User: The target is the nickel metallochaperone HypA from Dethiobacter alkaliphilus: MHELSLISEVIEQVSRDACERGIEKVNSVTLTIGSLSHVQPDSLQFCFDLAKQQTILHDAALEIIKKEGNQLEIVEYEGEQAHGEHSC

The starting nanobody, numbered sequentially along its chain, is: QVQLVESGGGLVQPGGSLRLSCAASGSISDIVLVGWYRQAPGEQRESVASMLGDIGTMYADSVKGRFTISRDNAKNTVALQMNSLKPEDTAVYYCHAIDLVDYEPVEYWGQGTQVTVSS

Predicted structure:
């Protein structure tokens, strides 16, 4: 459940930023997780695969990088620009 | 372990309504996903509606605005309210749940309940 809440926030933040930039489809998301955190990478991946459905991240791959510290951060994401009129 | 038992299926006319219920027996400590699938004869089983933790709900495009999923944590049940039913909604409806047990996903399926929409 903790991992699901974290992933939900990631998807929301990426979706919001992508919408502002005119990105209609997200292809990848890169996160860092702290080496001191209790967050399980496999659980994050599983939650991401569930939560991304019916979002612009539905086809996105998640990459998780371990780093010093105890925080989860969105490093970057990559997506495709809108081809036509799209509403946020 | 956990067993899922569906109820509420039956025969209904087009435009009618049915309410499906899924009761869980056993202990479910961390439900990641709970929801409903359906399978019509000769078709693949498809997702109809689901609840992802406490975060939100997802619906197949074909049922949006007509079906509503809800959960009663006190009774350990999940319901599917089906309104404005159409012949294409005819299928066996299955309750489905995914739990994380020691960080491993475990799936549970009910045995299904028949819904028939016909004049």
């Amino acid at each position: 459940m903790h991992e699901l809440s974290l992933i939900s926030e990631v998807i929301e933040q990426v979706s919001r930023d992508a919408c502002e930039r005119g990105i209609e489809k997200v292809n990848s998301v890169t996160l860092t997780i702290g080496s001191l955190s209790h967050v399980q990478p496999d659980s994050l991946q599983f939650c991401f695969d569930l939560a991304k459905q019916q979002t612009i991240l539905h086809d996105a791959a998640l990459e998780i990088i371990k780093k010093e510290g105890n925080q989860l951060e969105i490093v970057e994401y990559e997506g495709e620009q809108a081809h036509g009129e799209h509403s946020c | 372990q956990v067993q899922l038992v569906e109820s509420g299926g039956g025969l209904v006319q087009p435009g009618g309504s049915l309410r499906l219920s899924c009761a869980a027996s056993g202990s479910i400590s961390d439900i990641v996903l709970v929801g409903w699938y359906r399978q019509a004869p000769g078709e693949q089983r498809e997702s109809v509606a689901s609840m992802l933790g406490d975060i939100g709900t997802m619906y197949a495009d074909s049922v949006k605005g007509r079906f509503t999923i809800s959960r009663d944590n006190a009774k350990n049940t999940v319901a599917l309210q089906m309104n404005s039913l159409k012949p294409e909604d005819t299928a066996v409806y299955y309750c489905h749940a995914i739990d994380l047990v020691d960080y491993e996903p475990v799936e549970y399926w009910g045995q299904g309940t028949q819904v028939t929409v016909s004049s």

Where does it sit?

Advisor: It lies against target helices bearing Leu4, Ser8, Phe46, Leu50 and Ala51, and a loop bearing Gln53 and Gln54. All structures and binding outcomes here are computer predictions, not measurements. Each candidate carries substitutions in the template, the best nanobody so far.

User: Is p.Asp99Glu bad news for predicted binding?

Advisor: No, it's neutral news, so the template stays. Asp99 in CDR3 has no steady target contact. The longer Glu keeps its charge, but this candidate's placement is uncertain.

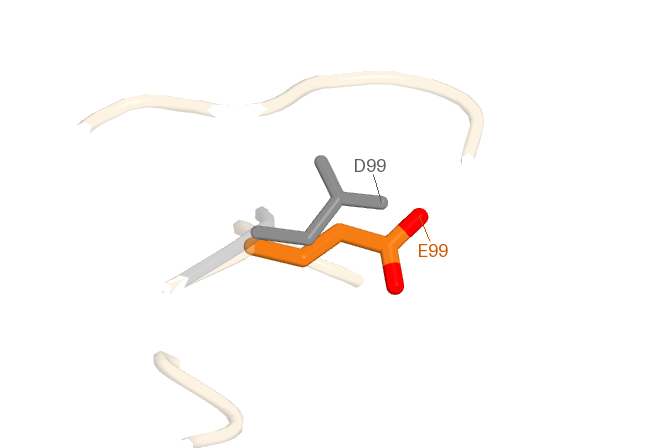
The p.Asp99Glu site has no target residue close enough to draw; close-ups show old side chains in gray, new ones in orange and target residues in blue. Here and below, any dashes link polar atoms that lie close in one sampled model; the text goes by what most predictions agree on, which may be fewer bonds.

User: Is binding worse or better with p.Leu33Asn and p.Gly53Leu?

Advisor: Worse, the model predicts. Leu33 in CDR1 rests on target Leu50, while Gly53 in CDR2 grazes target Leu4. The candidate has no reliable pose; lost hydrophobic contact or added bulk could be responsible.

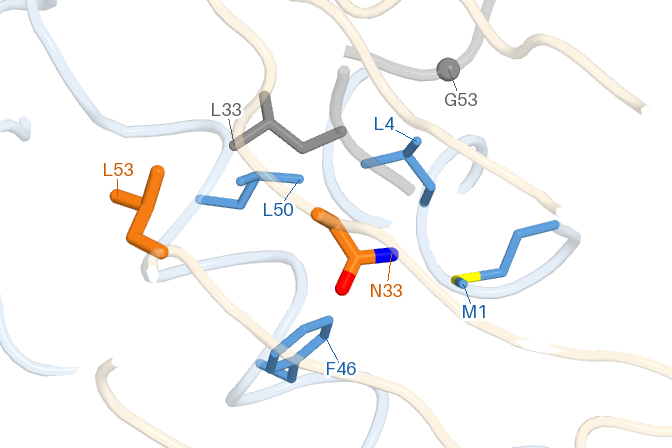
Substitutions p.Leu33Asn and p.Gly53Leu with target Met1, Leu4, Phe46 and Leu50.

User: Will p.Gly53Val with p.Ile98Phe let the binder engage more strongly?

Advisor: No, less strongly by prediction. Ile98 in CDR3 leans against target Phe46. Both replacements are larger and might crowd the interface, but the model cannot place this candidate confidently.

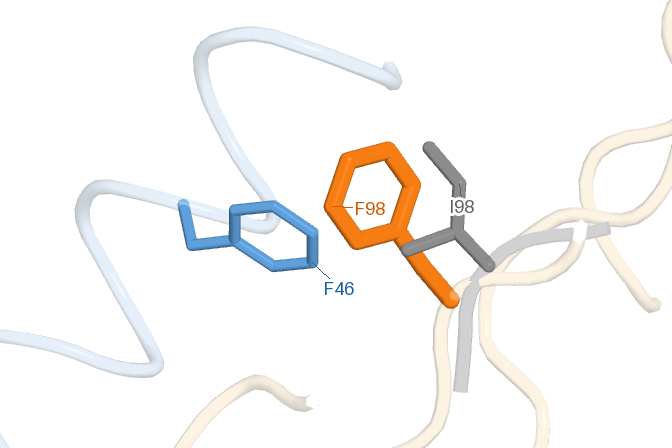
Substitution p.Ile98Phe with target Phe46.

User: Do p.Val32Thr and p.Tyr103Leu spell trouble?

Advisor: Yes, predicted binding suffers. Val32 in CDR1 touches target Leu50, and Tyr103 in CDR3 touches target Gln40. Thr brings a hydroxyl to a greasy contact and Leu removes a ring. With no dependable pose, either could be at fault.

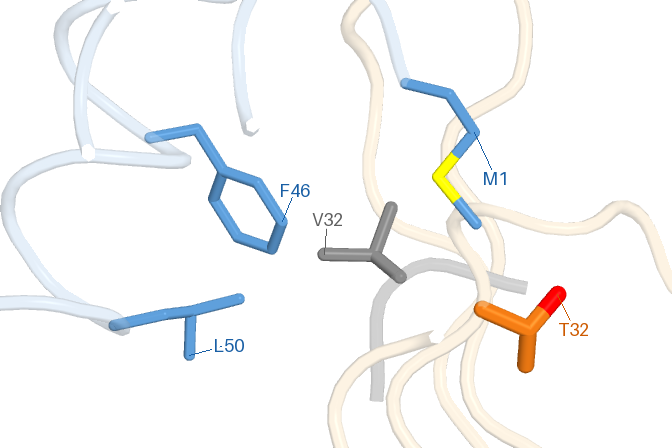
Substitution p.Val32Thr, overlaid on the template's pose, with target Met1, Phe46 and Leu50.

User: Worse or better with p.Leu52Ile and p.Gly53Ser?

Advisor: Worse in the model, and the pose is unresolved. Leu52 in CDR2 nestles against target Leu4, Leu50 and Ala51. Every candidate so far replacing Gly53 does worse, so the loop may need glycine's small size or flexibility, though each carries another substitution.

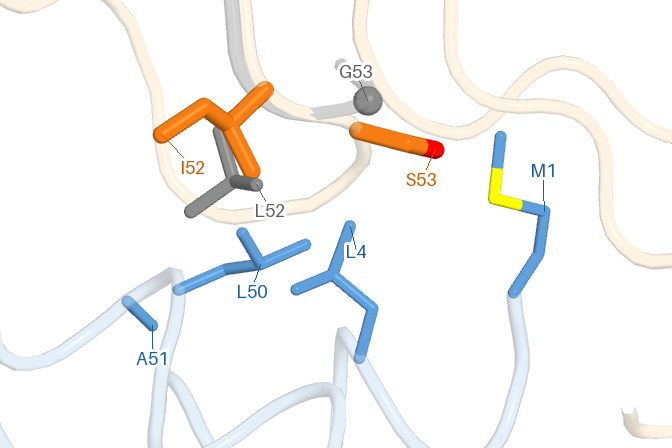
Substitutions p.Leu52Ile and p.Gly53Ser, overlaid on the template's pose, with target Met1, Leu4, Leu50 and Ala51.

User: Will p.Ile31Phe and p.Gly56Arg strengthen engagement?

Advisor: Yes, predicted binding is far stronger, and this becomes the template. Position 31 in CDR1 makes no steady contact as Ile or Phe. Gly56 in CDR2 makes none either, but Arg56 hydrogen-bonds to the backbone of target Ala51 and Gln53. Its long side chain suits carbonyls exposed where a helix ends. That plausibly explains the gain, although Phe31 may contribute.

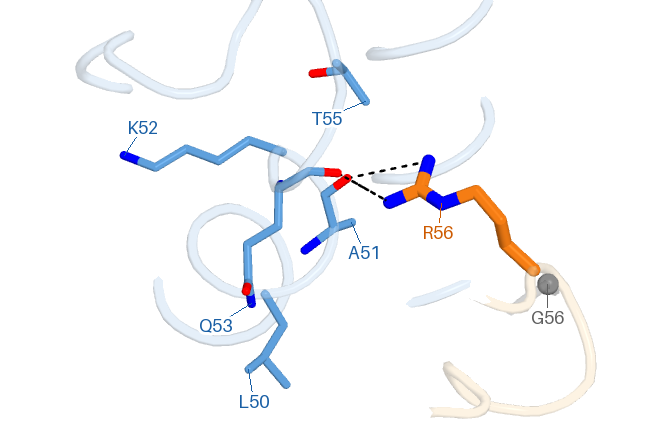
Substitution p.Gly56Arg with target Leu50, Ala51, Lys52, Gln53 and Thr55.

User: Are p.Leu52Tyr and p.Tyr59Leu bad news?

Advisor: Yes, predicted binding suffers badly, and no convincing pose emerges. Tyr may be too large for Leu52's place among target Leu4, Leu50 and Ala51. Tyr59 in CDR2 bonds to target Gln54 through its own backbone, which Leu could also do.

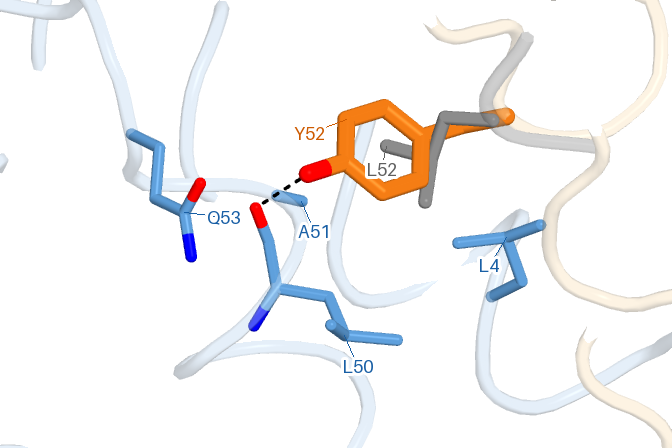
Substitution p.Leu52Tyr with target Leu4, Leu50, Ala51 and Gln53.

User: Is binding worse or better with p.Gly53Lys and p.Ile55Pro?

Advisor: Far worse, as computed. Ile55 in CDR2 covers target Leu4 and Ser8. Pro restricts the backbone, while Lys puts a charge near that same leucine. Either might disrupt the loop, but the new pose is too uncertain to tell.

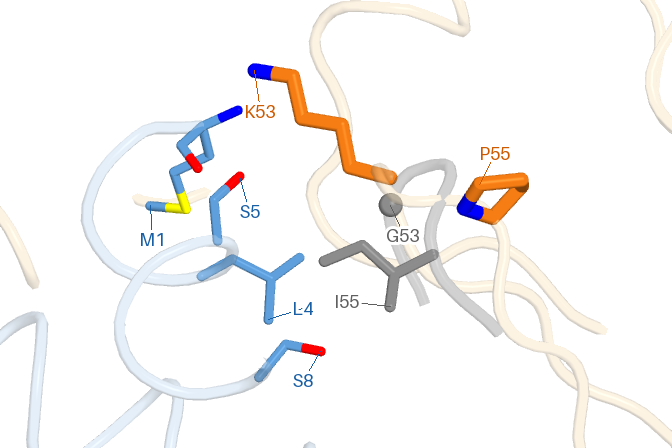
Substitutions p.Gly53Lys and p.Ile55Pro, overlaid on the template's pose, with target Met1, Leu4, Ser5 and Ser8.

User: Will p.Val32Trp and p.Met58Gln tighten the hold?

Advisor: No, it is predicted to be far weaker, without a trustworthy pose. In this template Val32 fits against target Leu4 and Leu50, where Trp may lack room. Met58 in CDR2 lies along target Gln53 and Gln54, and the more polar Gln could also cost something.

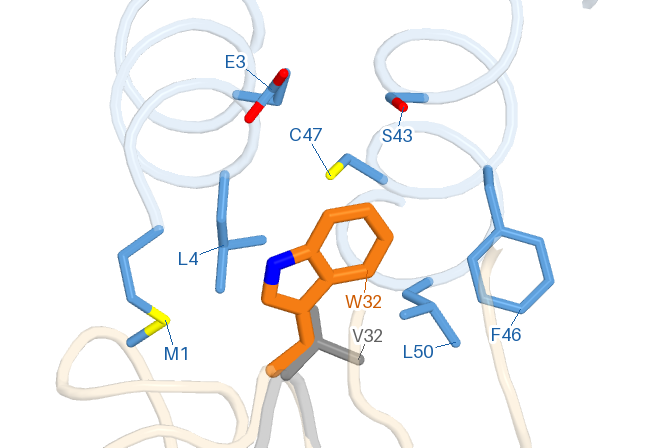
Substitution p.Val32Trp with target residues including Leu4, Phe46, Cys47 and Leu50.

User: Is p.Leu52Tyr with p.Leu100Gln bad news?

Advisor: Yes, modelled binding falls sharply, and the placement is again unclear. Tyr52 recurs, adding to the suspicion of crowding. However, Leu100 in CDR3 contacts target Phe46, and Gln is probably a poorer partner for that ring.

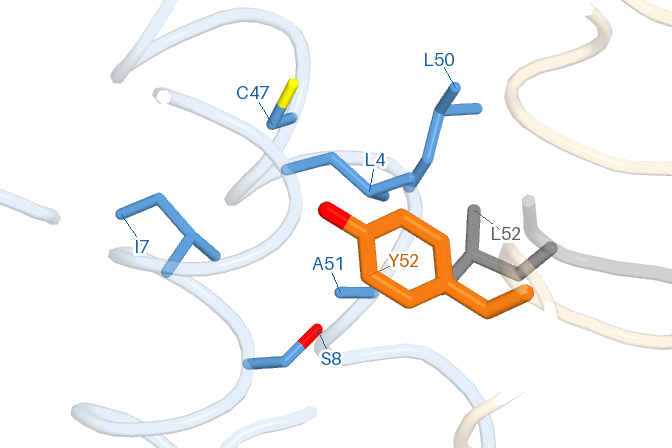
Substitution p.Leu52Tyr with target residues including Leu4, Ile7, Leu50 and Ala51.

User: Worse or better with p.Leu52Val alone?

Advisor: Neither; predicted binding is about unchanged, and the template stays. Val still reaches target Leu4 and Leu50, but not Ala51. Binder Ile55 loses target Leu4, and binder Tyr59 loses its bond to target Gln54. A smaller aliphatic residue seems tolerable despite those losses.

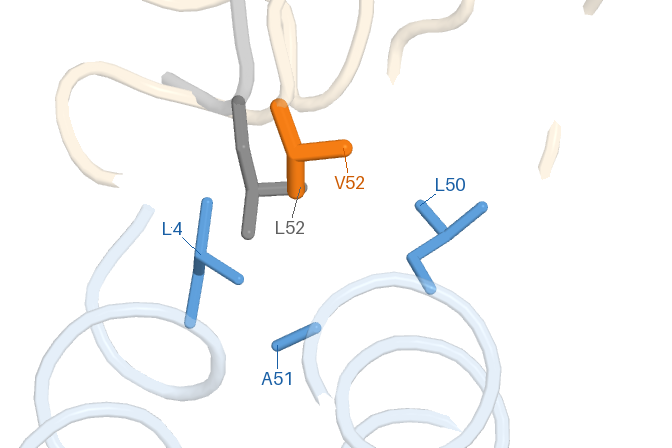
Substitution p.Leu52Val with target Leu4, Leu50 and Ala51.

User: Will p.Thr57Asn let it engage more strongly?

Advisor: Yes, more strongly in the model, making this the template. Neither Thr nor Asn at this CDR2 position touches the target steadily, so contacts don't explain the gain. An effect on loop shape beside binder Arg56 is conceivable.

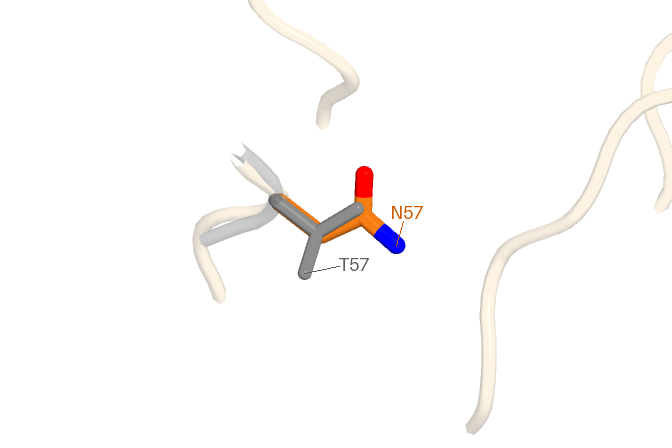
The p.Thr57Asn site, with no target residue close enough to draw.

User: Is p.Met58Ile bad news?

Advisor: No, the prediction is neutral, so Met stays for this template. Ile lies against target Gln53 and Gln54 just as Met does, suggesting that either nonpolar shape can cover them.

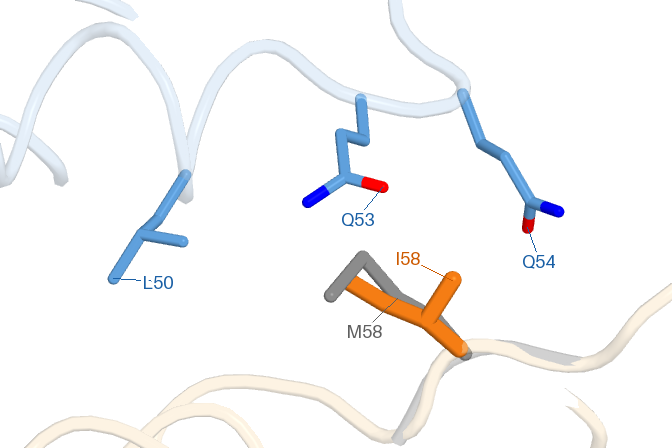
Substitution p.Met58Ile with target Leu50, Gln53 and Gln54.

User: Is binding worse or better with p.Leu52Met and p.Ile98Val?

Advisor: Far worse, by prediction. Met52 still meets target Leu4, Leu50 and Ala51, and Val98 still meets target Phe46. Elsewhere, binder Val32 loses target Leu4, binder Met58 loses target Gln53, and binder Tyr103 loses the template's backbone hydrogen bond to target Ser43. These conservative changes may shift how the whole nanobody sits, though their effects cannot be separated.

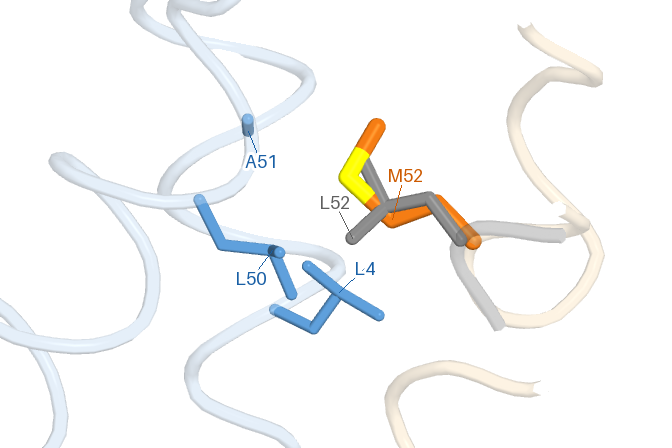
Substitution p.Leu52Met with target Leu4, Leu50 and Ala51.

User: Will p.Arg56Leu and p.Tyr103Val strengthen binding?

Advisor: No, it is expected to be much weaker, and the pose is unreliable. Leu cannot supply Arg56's hydrogen bonds to target Ala51 and Gln53. Tyr103 touches target Gln40 and bonds through its backbone to target Ser43, an arrangement that Val might also disturb.

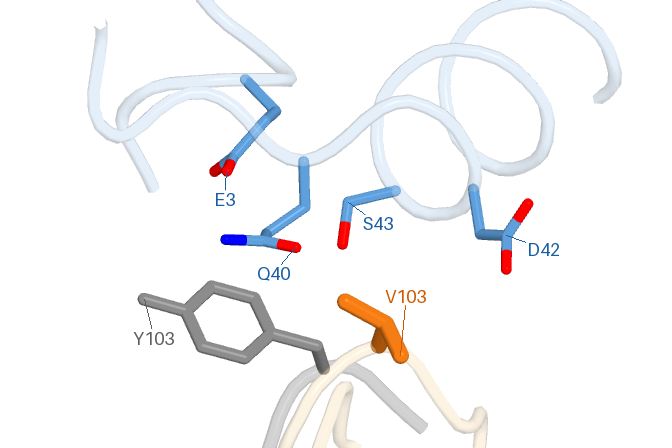
Substitution p.Tyr103Val with target Glu3, Gln40, Asp42 and Ser43.

User: Does p.Tyr59His spell trouble?

Advisor: No, computed binding holds about level, and the template stands. His keeps the backbone bond to target Gln54. Binder Tyr103 loses its bond to target Ser43 at no evident cost.

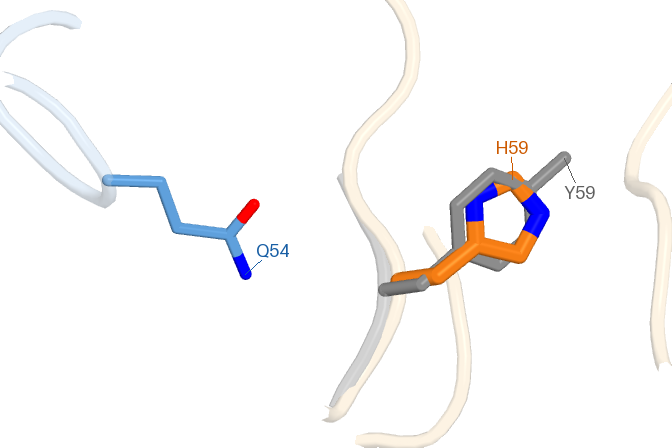
Substitution p.Tyr59His with target Gln54.

User: Worse or better with p.Met58Ile and p.Glu104Pro together?

Advisor: Better, the model predicts, and both enter the template. Ile58 keeps Met's contacts with target Gln53 and Gln54. Position 104 has no steady contact before or after, but CDR3 shifts around it: Leu100 gains target Ser43, while Tyr103 trades target Gln40 and its Ser43 bond for contact with target Asp42. Since Ile58 alone is neutral, the gain points to Pro104, alone or with Ile58, perhaps through a stiffer loop.

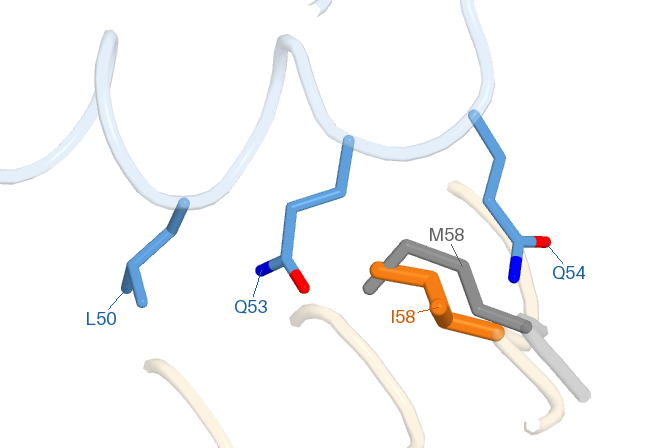
Substitution p.Met58Ile with target Leu50, Gln53 and Gln54.

User: Will p.Tyr59Leu on its own strengthen engagement?

Advisor: No, it is predicted to bind about as strongly, so Tyr stays. The backbone bond to target Gln54 survives, as with His. This makes Tyr52 the likelier cause of the earlier drop with p.Leu52Tyr and p.Tyr59Leu, although the template differs.

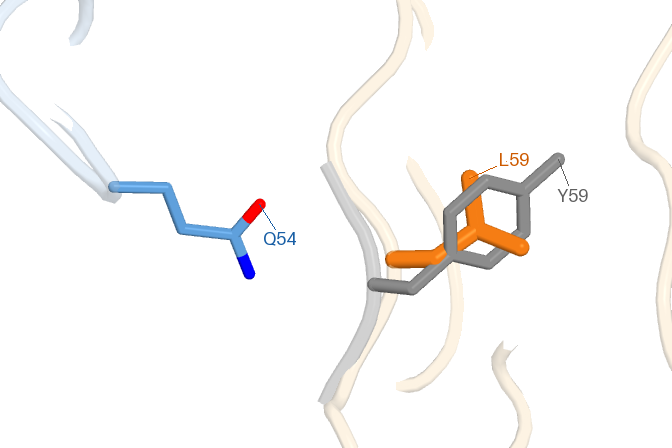
Substitution p.Tyr59Leu with target Gln54.

User: Is p.Arg56Met bad news?

Advisor: Yes, predicted binding suffers, and Arg stays. Met only brushes target Ala51, Gln53 and Gln54, without Arg's hydrogen bonds. Binder Val32 and Leu33 also lose target Leu50. Length alone appears insufficient; Arg's donor groups may help seat the wider interface.

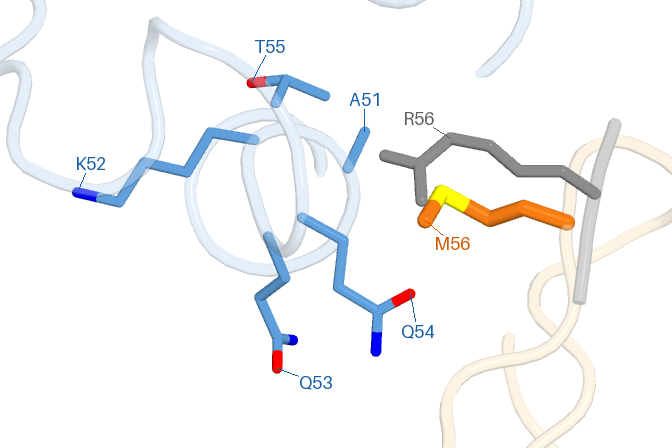
Substitution p.Arg56Met with target Ala51, Lys52, Gln53, Gln54 and Thr55.

User: Which design comes out best, and what does this target want?

Advisor: The best carries p.Ile31Phe, p.Gly56Arg, p.Thr57Asn, p.Met58Ile and p.Glu104Pro. It has a confidently modelled interface and far better predicted binding than the start. Its sequence is: QVQLVESGGGLVQPGGSLRLSCAASGSISDFVLVGWYRQAPGEQRESVASMLGDIRNIYADSVKGRFTISRDNAKNTVALQMNSLKPEDTAVYYCHAIDLVDYPPVEYWGQGTQVTVSS

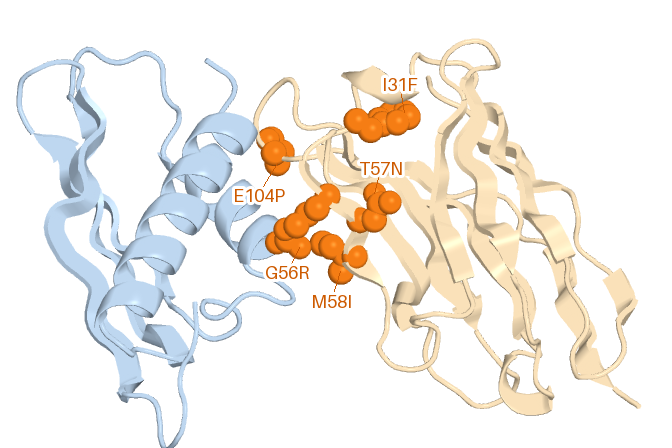
The whole final complex, with the target pale blue, the binder pale orange and side chains that differ from the start as orange spheres.

The predictions favor aliphatic side chains over the target's hydrophobic patch: binder Val32, Leu33, Leu52 and Ile55 around target Leu4 and Leu50, and binder Ile98, Leu100 and Pro105 on target Phe46. They favor binder Arg56 donating hydrogen bonds to the backbone of target Ala51 and Gln53, with Asn57 and Pro104 apparently helping indirectly.

On the binder, position 58 accepts Met or Ile, position 52 tolerates Val, and position 59, which bonds through its backbone, accepts Tyr, His or Leu. The predictions argue against nonpolar replacements for Arg56. More tentatively, because the evidence comes from paired substitutions, they favor keeping Gly53 and Tyr103 and avoiding large aromatics at 32, 52 and 98, proline at 55, and polar residues against the hydrophobic patch.